Side-chain changes in a nanobody designed against a MerR family regulator

The starting design is a nanobody of 116 residues, modelled against a largely helical surface of a MerR family transcriptional regulator from Gammaproteobacteria. The structures and binding outcomes described here are all computer predictions, and none has been measured.

Target sequence: MLIGRVSELTGATRKAIRHYESIGLITPPDRKGSYRIYNDHDVIVISMICRAKTLGFSLFEIKDIVSKKTKEKKLPIDLVYRLIDKKISDLKQEAEDLLLKMENLKEFKVDLVKEFT

Starting nanobody sequence: EVQLVESGGGQVETGGSLRLSCQASGSLSRYESFAWFRQRPGKEREFVATILISSGSTTYGSSVKGRFTISRDNAKSTVYLQMNSLKPEDTAVYYCYALGFFSLSWGQGTQVTVSS

In silico complex, binder last:
């Protein structure tokens, strides 16, 4: 299956698919002349990457899932559950940190008003 | 462990119409995309049409564009291929293809025969 068809089936752009190969997130596909030929395993891995990115995971966070799926030919569901729980926890912490930054900026503005008035 | 059940194949004369059905196990929302492929006698399996489940976006092979329509019915967990203005060249085994989050599946195929 050529890259254009994989792009249409997965929703990933051709640029994204080539990028996944370049960073080692997918194994290099087979070649027919200059054309990349994707097998069923390649298509499944690309689909996994696309879905995980939609859910807010980074390519680094995805790497363990993809690596285990490739080696074991089986979804490591307990790892997936743990990564989801960790992602939810991390997002909660980021929201708290952003709220703190907002309060710090409000305080800084009060100080500037005092200084320049 | 995806189960796909194809139906609606058969014999039809040139210029006729058929509608193929592909019933999936579980809700269609569990899938990234569905597609139809076909294998003509002595040829490799070729792309016919695809639908992305989240967006509803569709794409067609050049030989069928304007004549075939892929669609879905979420309530029936079914994807359809409406084939109009059929030609003898459309004679093939038609396969449903389902791409899930962690797996993909092919149907067993349904024969479509277009007589002149």
């Amino acid at each position: 299956m050529l890259i254009g068809r994989v792009s249409e089936l997965t929703g990933a752009t051709r640029k994204a698919i080539r990028h996944y190969e370049s960073i080692g997130l997918i194994t290099p596909p087979d070649r027919k002349g200059s054309y990349r030929i994707y097998n069923d395993h390649d298509v499944i891995v690309i689909s996994m990457i696309c879905r995980a990115k939609t859910l807010g995971f980074s390519l680094f966070e995805i790497k363990d899932i993809v690596s285990k799926k490739t080696k074991e030919k089986k979804l490591p569901i307990d790892l997936v559950y743990r990564l989801i729980d960790k992602k939810i926890s991390d997002l909660k912490q980021e929201a708290e940190d952003l709220l703190l930054k907002m309060e710090n900026l409000k305080e800084f503005k009060v100080d500037l008003v005092k200084e320049f008035t | 462990e995806v189960q796909l059940v194809e139906s609606g194949g058969g014999q039809v004369e040139t210029g006729g119409s058929l509608r193929l059905s592909c019933q999936a196990s579980g809700s269609l929302s569990r899938y990234e995309s569905f597609a139809w492929f076909r294998q003509r006698p002595g040829k490799e399996r070729e792309f016919v049409a695809t639908i992305l489940i989240s967006s509803g976006s569709t794409t067609y092979g050049s030989s069928v564009k304007g004549r075939f329509t892929i669609s879905r019915d979420n309530a029936k967990s079914t994807v359809y291929l409406q084939m109009n203005s059929l030609k003898p060249e459309d004679t093939a085994v038609y396969y449903c293809y389902a791409l899930g989050f962690f797996s993909l599946s092919w149907g067993q195929g349904t024969q479509v025969t277009v007589s002149s």

Residues are numbered sequentially along each chain, without an antibody numbering scheme. In the nanobody's CDR3, Tyr97 meets target Leu9, Leu99 nestles among target Leu9, Thr10, Val43 and Ser47, and the Gly100 backbone hydrogen-bonds to that serine. Phe101 rests against target Arg51, Phe102 against target Met48 and Leu75, and Leu104 against target Asp40, Val43 and Ile44. Ser33 of CDR1 hydrogen-bonds to the backbone of target Leu9, while framework Phe47 and the CDR2 residues Leu52 and Thr59 meet target Arg5, Gly11 and Glu8, respectively. Each variant is made from the best design so far, the incumbent, and compared with it.

Thr59Ile+Leu99Phe is predicted to bind far more weakly than the starting design. The variant has no reliable placement on the target, so its contacts cannot be read. Ile59 removes a hydroxyl beside target Glu8, and Phe99 puts a rigid ring where leucine fitted between target Leu9 and Val43. Crowding is plausible, but either change could be responsible.

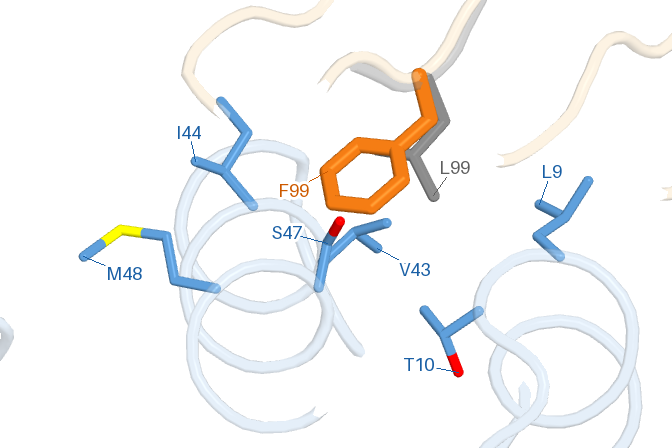
Leu99Phe laid onto the earlier design's pose near target Leu9, Thr10, Val43 and Ser47, with the old side chain gray, the new one orange and target residues blue. Here and below, any dashes link polar atoms that lie close in one sampled model; the description keeps to bonds found in a majority of the models.

With Glu32Lys+Leu104His, the nanobody is predicted to bind more weakly. Glu32 of CDR1 only grazes target Ser47, whereas the lysine lies against target Thr10 and hydrogen-bonds to its backbone. His104 keeps target Asp40 and Ile44 but loses Val43. A polar ring may suit that partly hydrophobic patch poorly, although the lysine could also carry a cost near the positive target Arg51.

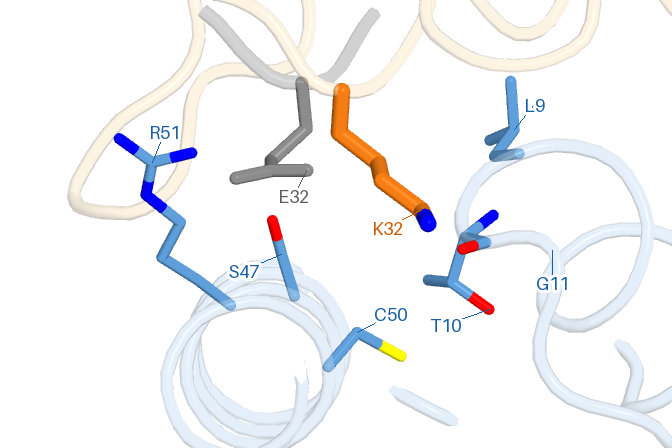
Glu32Lys with target Thr10, Ser47 and Arg51 among the surrounding residues.

Leu52Phe+Leu104Phe gives a design expected to bind much more weakly, and again no dependable pose emerges. The leucines had rested on target Gly11 and on the Asp40, Val43 and Ile44 patch. Phenylalanine preserves their hydrophobic character, which suggests a problem of size or shape at one or both sites.

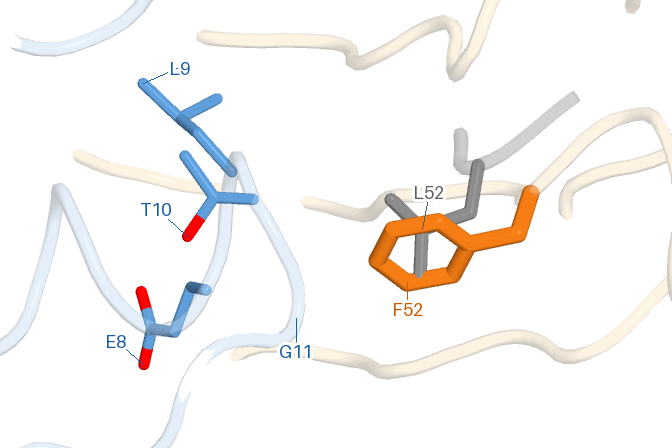
Leu52Phe beside target Glu8, Leu9, Thr10 and Gly11.

Leu104Ile is predicted to bind more tightly and becomes the incumbent. The isoleucine touches target Asp40, Val43 and Ile44, just as the leucine did, so the contacts alone do not explain the gain. Because it branches closer to the backbone, it may fit this helical surface more snugly or steady CDR3.

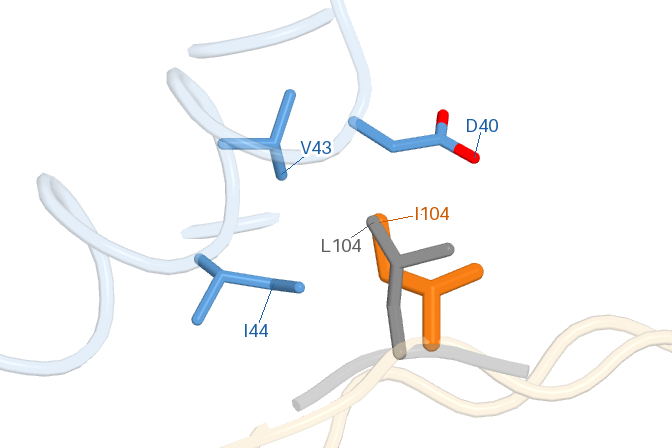
Leu104Ile against target Asp40, Val43 and Ile44.

Predicted binding is far weaker for Thr50Gly+Leu52Phe, both in CDR2. In the incumbent, Thr50 leans on target Glu8, a contact that glycine cannot keep without a side chain. Phe52 spreads from target Gly11 onto Leu9 and Thr10, yet the unchanged Thr59 also parts from target Glu8. The broader reach of the ring may come at the expense of how CDR2 sits, though the effects of the two changes cannot be separated.

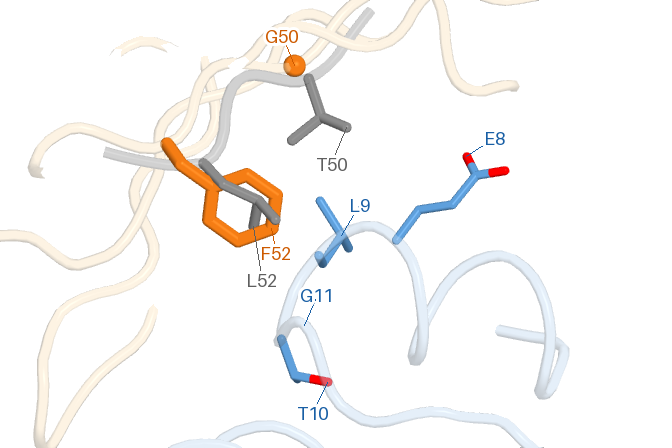
Leu52Phe and Thr50Gly alongside target Glu8 through Gly11.

Ser54Gly leaves predicted binding essentially unchanged. Neither residue at this CDR2 position makes lasting contact with the target, so removing the side chain appears to cost little. The incumbent keeps its serine.

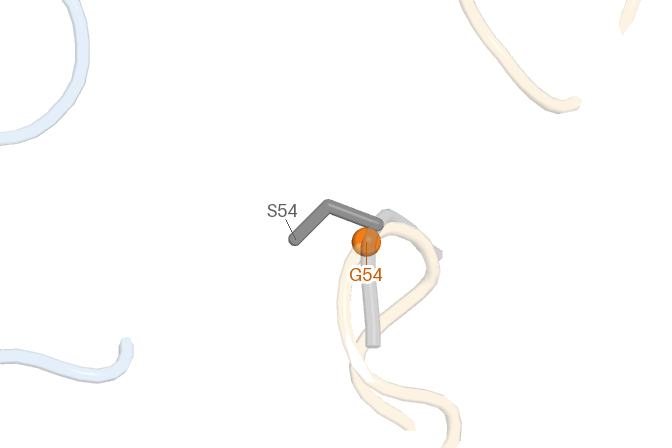
Ser54Gly, with no target residue close enough to be drawn.

The Tyr31Val+Phe102Tyr variant is predicted to bind more weakly. Tyr31 of CDR1 brushes target Arg51, and the shorter valine falls out of reach. Tyr102 gives up the phenylalanine's contacts with target Met48 and Leu75 and only skims Ile44, while the neighbouring Phe101 takes up contact with that methionine. An added hydroxyl is plausibly unwelcome among these nonpolar side chains, but a contribution from Val31 cannot be excluded.

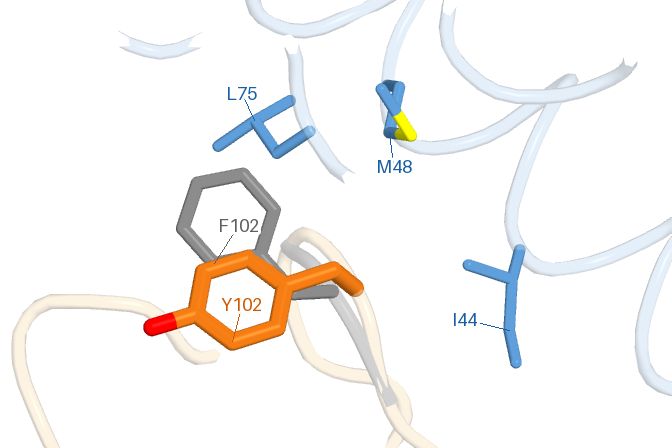
Phe102Tyr near target Ile44, Met48 and Leu75.

Arg30Asn is expected to bind about as tightly as the incumbent and is not retained. This CDR1 position stays clear of the target with either residue, which probably explains why losing a long, positively charged side chain matters so little.

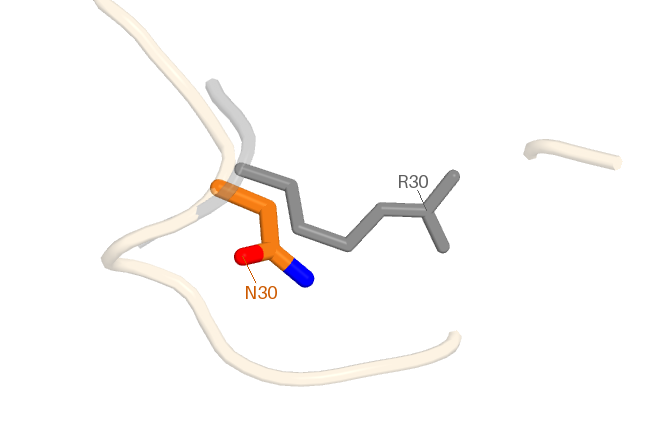
Arg30Asn, with no target residue near enough to show.

For Glu32Asn+Ser54Gly the prediction is tighter binding, and both changes pass into the incumbent. In the Ile104 background, Glu32 forms a salt bridge with target Arg51. Asn32 exchanges this for hydrogen bonds to target Ser47 and the backbone of target Thr10, and also rests against that threonine. Its short, neutral amide can both donate and accept hydrogen bonds, which seems well suited to linking these two parts of the target. Gly54 remains away from the interface and made no difference alone, so the gain most likely belongs to Asn32.

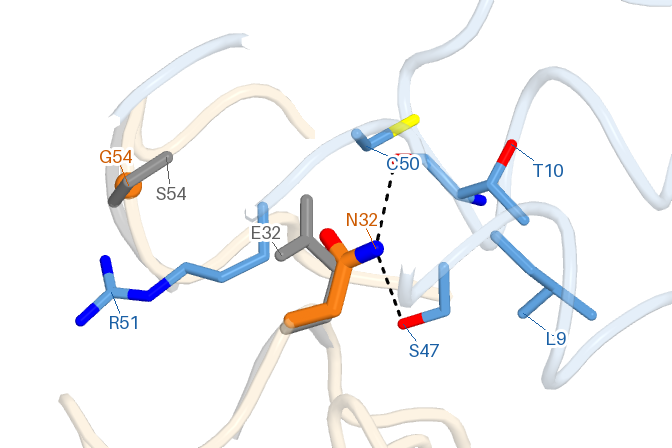
Glu32Asn and Ser54Gly, with target Thr10, Ser47 and Arg51 among the residues drawn.

Phe101Leu+Ile104Leu is predicted to bind more weakly. Leu101 still meets target Arg51, but lacks the aromatic face that can interact favourably with an arginine. Leu104 retains target Asp40 and Ile44 without reaching Val43 in this variant, and the nanobody's Thr50 loses a contact with target Leu9. Since the second change reverses an earlier gain, the result does not establish how much the ring at 101 contributes.

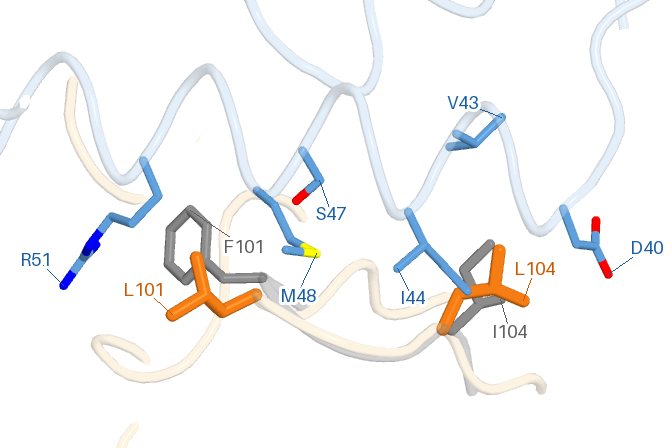
Ile104Leu and Phe101Leu along target Asp40, Val43, Ile44, Ser47, Met48 and Arg51.

Ser55Asp makes no appreciable difference to predicted binding. The new negative charge lies in a part of CDR2 where neither serine nor aspartate engages the target, and the incumbent stands.

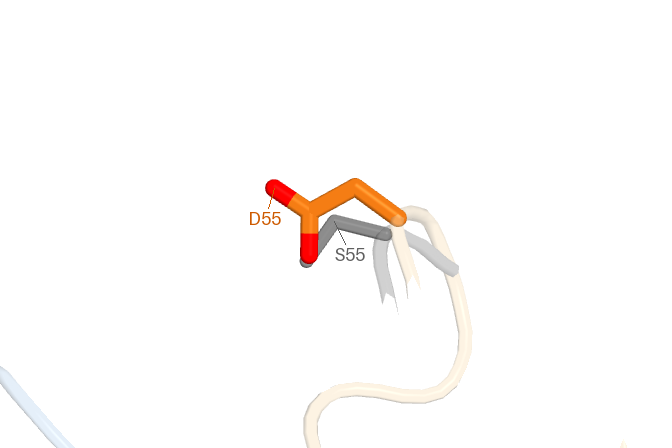
Ser55Asp, with no target residue within drawing distance.

Arg30Asn+Ser55Asp is likewise predicted to bind about as well as the incumbent. Both positions remain off the interface. Together the changes make the nanobody more negative, so a modest shift of charge at these sites appears to be tolerated without being useful.

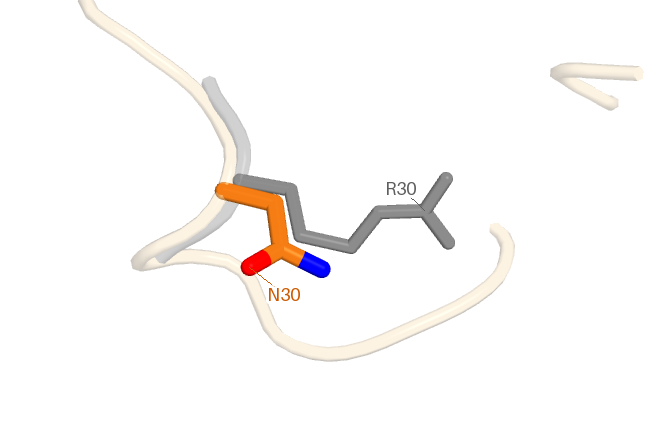
Arg30Asn, shown without target residues because none lies close.

With Thr50Tyr, the design is predicted to bind far more weakly. The tyrosine keeps the threonine's contacts with target Glu8 and Leu9 and adds a hydrogen bond to the Glu8 backbone, but the nanobody's Thr59 loses its hold on that glutamate. The large ring may wedge the adjoining part of CDR2 away from the target. A new hydrogen bond is therefore no guarantee of a better interface.

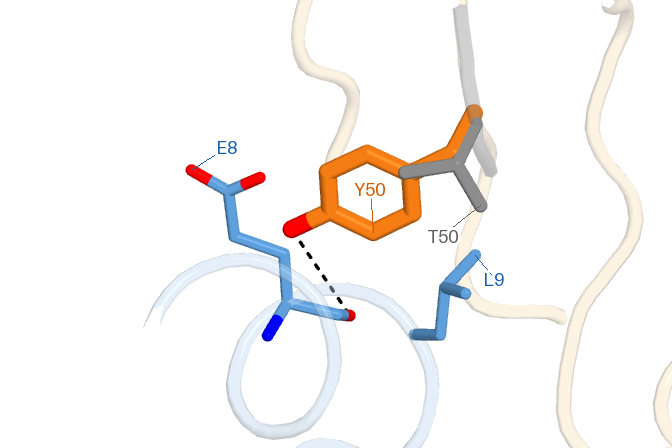
Thr50Tyr next to target Glu8 and Leu9.

Predicted binding holds level with Arg30Asn+Ser57Thr. Threonine adds a methyl group at position 57 of CDR2, but neither changed site has a persistent partner on the target before or after. The incumbent is kept.

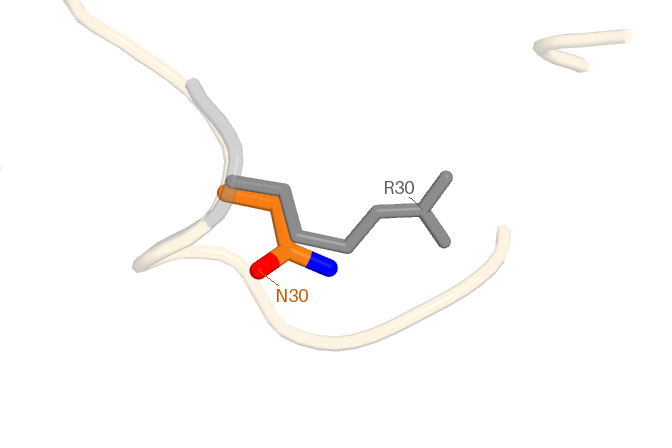
Arg30Asn, with no target residue close enough to appear.

Leu52Tyr is expected to bind much more weakly. Where leucine touches only target Gly11, tyrosine also reaches target Thr10 and hydrogen-bonds to the backbone of target Glu8. The surrounding interface rearranges: the nanobody's Phe37 meets target Leu9, Phe47 meets target Glu8, and Thr50 hydrogen-bonds to the Glu8 backbone. Meanwhile Asn32 loses both its hydrogen bond and its contact with target Thr10, and Thr59 leaves target Glu8. The ring seems to shift the nanobody out of a better arrangement, a reading consistent with both variants that carried Phe52.

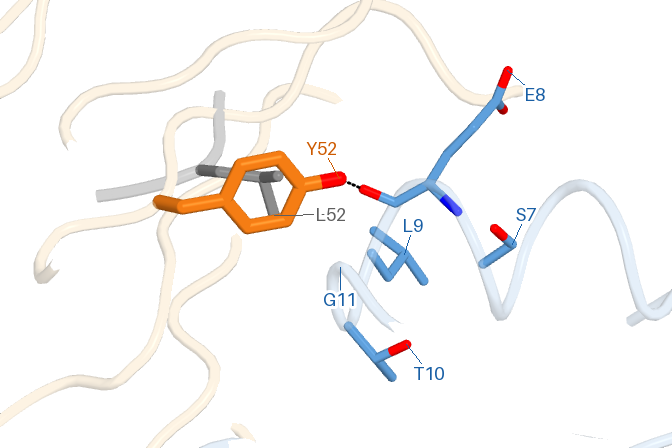
Leu52Tyr beside the target stretch from Ser7 to Gly11.

Ser55Asp+Ser57Thr is predicted to bind neither more tightly nor more weakly to any clear degree. Both CDR2 positions stay out of regular contact with the target, as they did in earlier variants, and neither change is adopted.

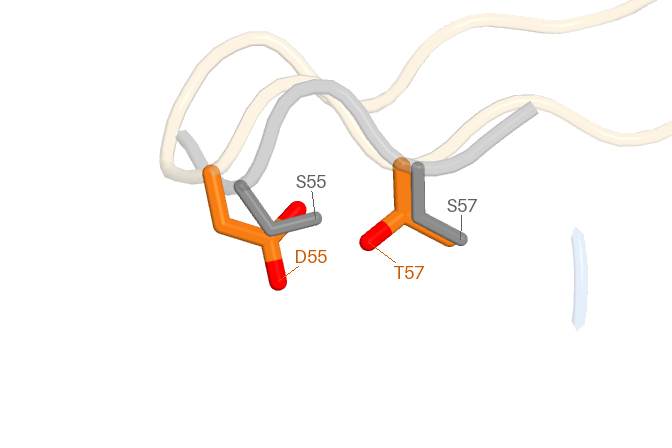
Ser55Asp and Ser57Thr, with no target residue near enough to be drawn.

The best design overall is thus Glu32Asn+Ser54Gly+Leu104Ile. It is predicted to bind far more tightly than the starting nanobody, although confidence in its modelled interface is only moderate.

Final nanobody sequence: EVQLVESGGGQVETGGSLRLSCQASGSLSRYNSFAWFRQRPGKEREFVATILIGSGSTTYGSSVKGRFTISRDNAKSTVYLQMNSLKPEDTAVYYCYALGFFSISWGQGTQVTVSS

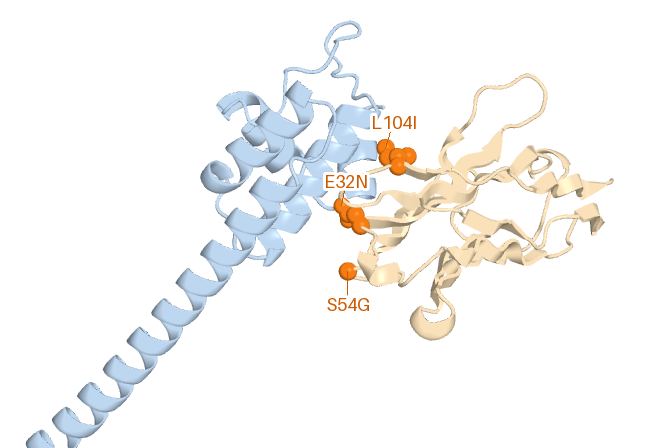
The whole final complex, with the target pale blue, the nanobody pale orange and the side chains that differ from the start as orange spheres.

Taken together, the predictions favor a hydrophobic CDR3 laid along the target helix from Asp40 to Arg51. Isoleucine is preferred to leucine at nanobody position 104, over target Val43 and Ile44, and variants with histidine or phenylalanine there fare worse. Leu99 between target Leu9 and Val43, Phe101 on target Arg51, and Phe102 on target Met48 and Leu75 are best retained, with the caveat that each was altered only alongside another change. Tyr97, framework Phe47 and the hydrogen bonds from Ser33 and Gly100 also persist in the final interface, but were never varied.

Around target Glu8 to Gly11, the predictions favor compact side chains: a neutral asparagine at nanobody position 32 to bridge target Thr10 and Ser47, threonine at 50 and leucine at 52, with Thr59 still able to reach target Glu8. Nanobody positions 30, 54, 55 and 57 tolerate the changes tried and offer no evident gain. The clearest thing to avoid is an aromatic ring at 50 or 52, since every variant carrying one is predicted to bind far more weakly, even when the ring makes new contacts of its own.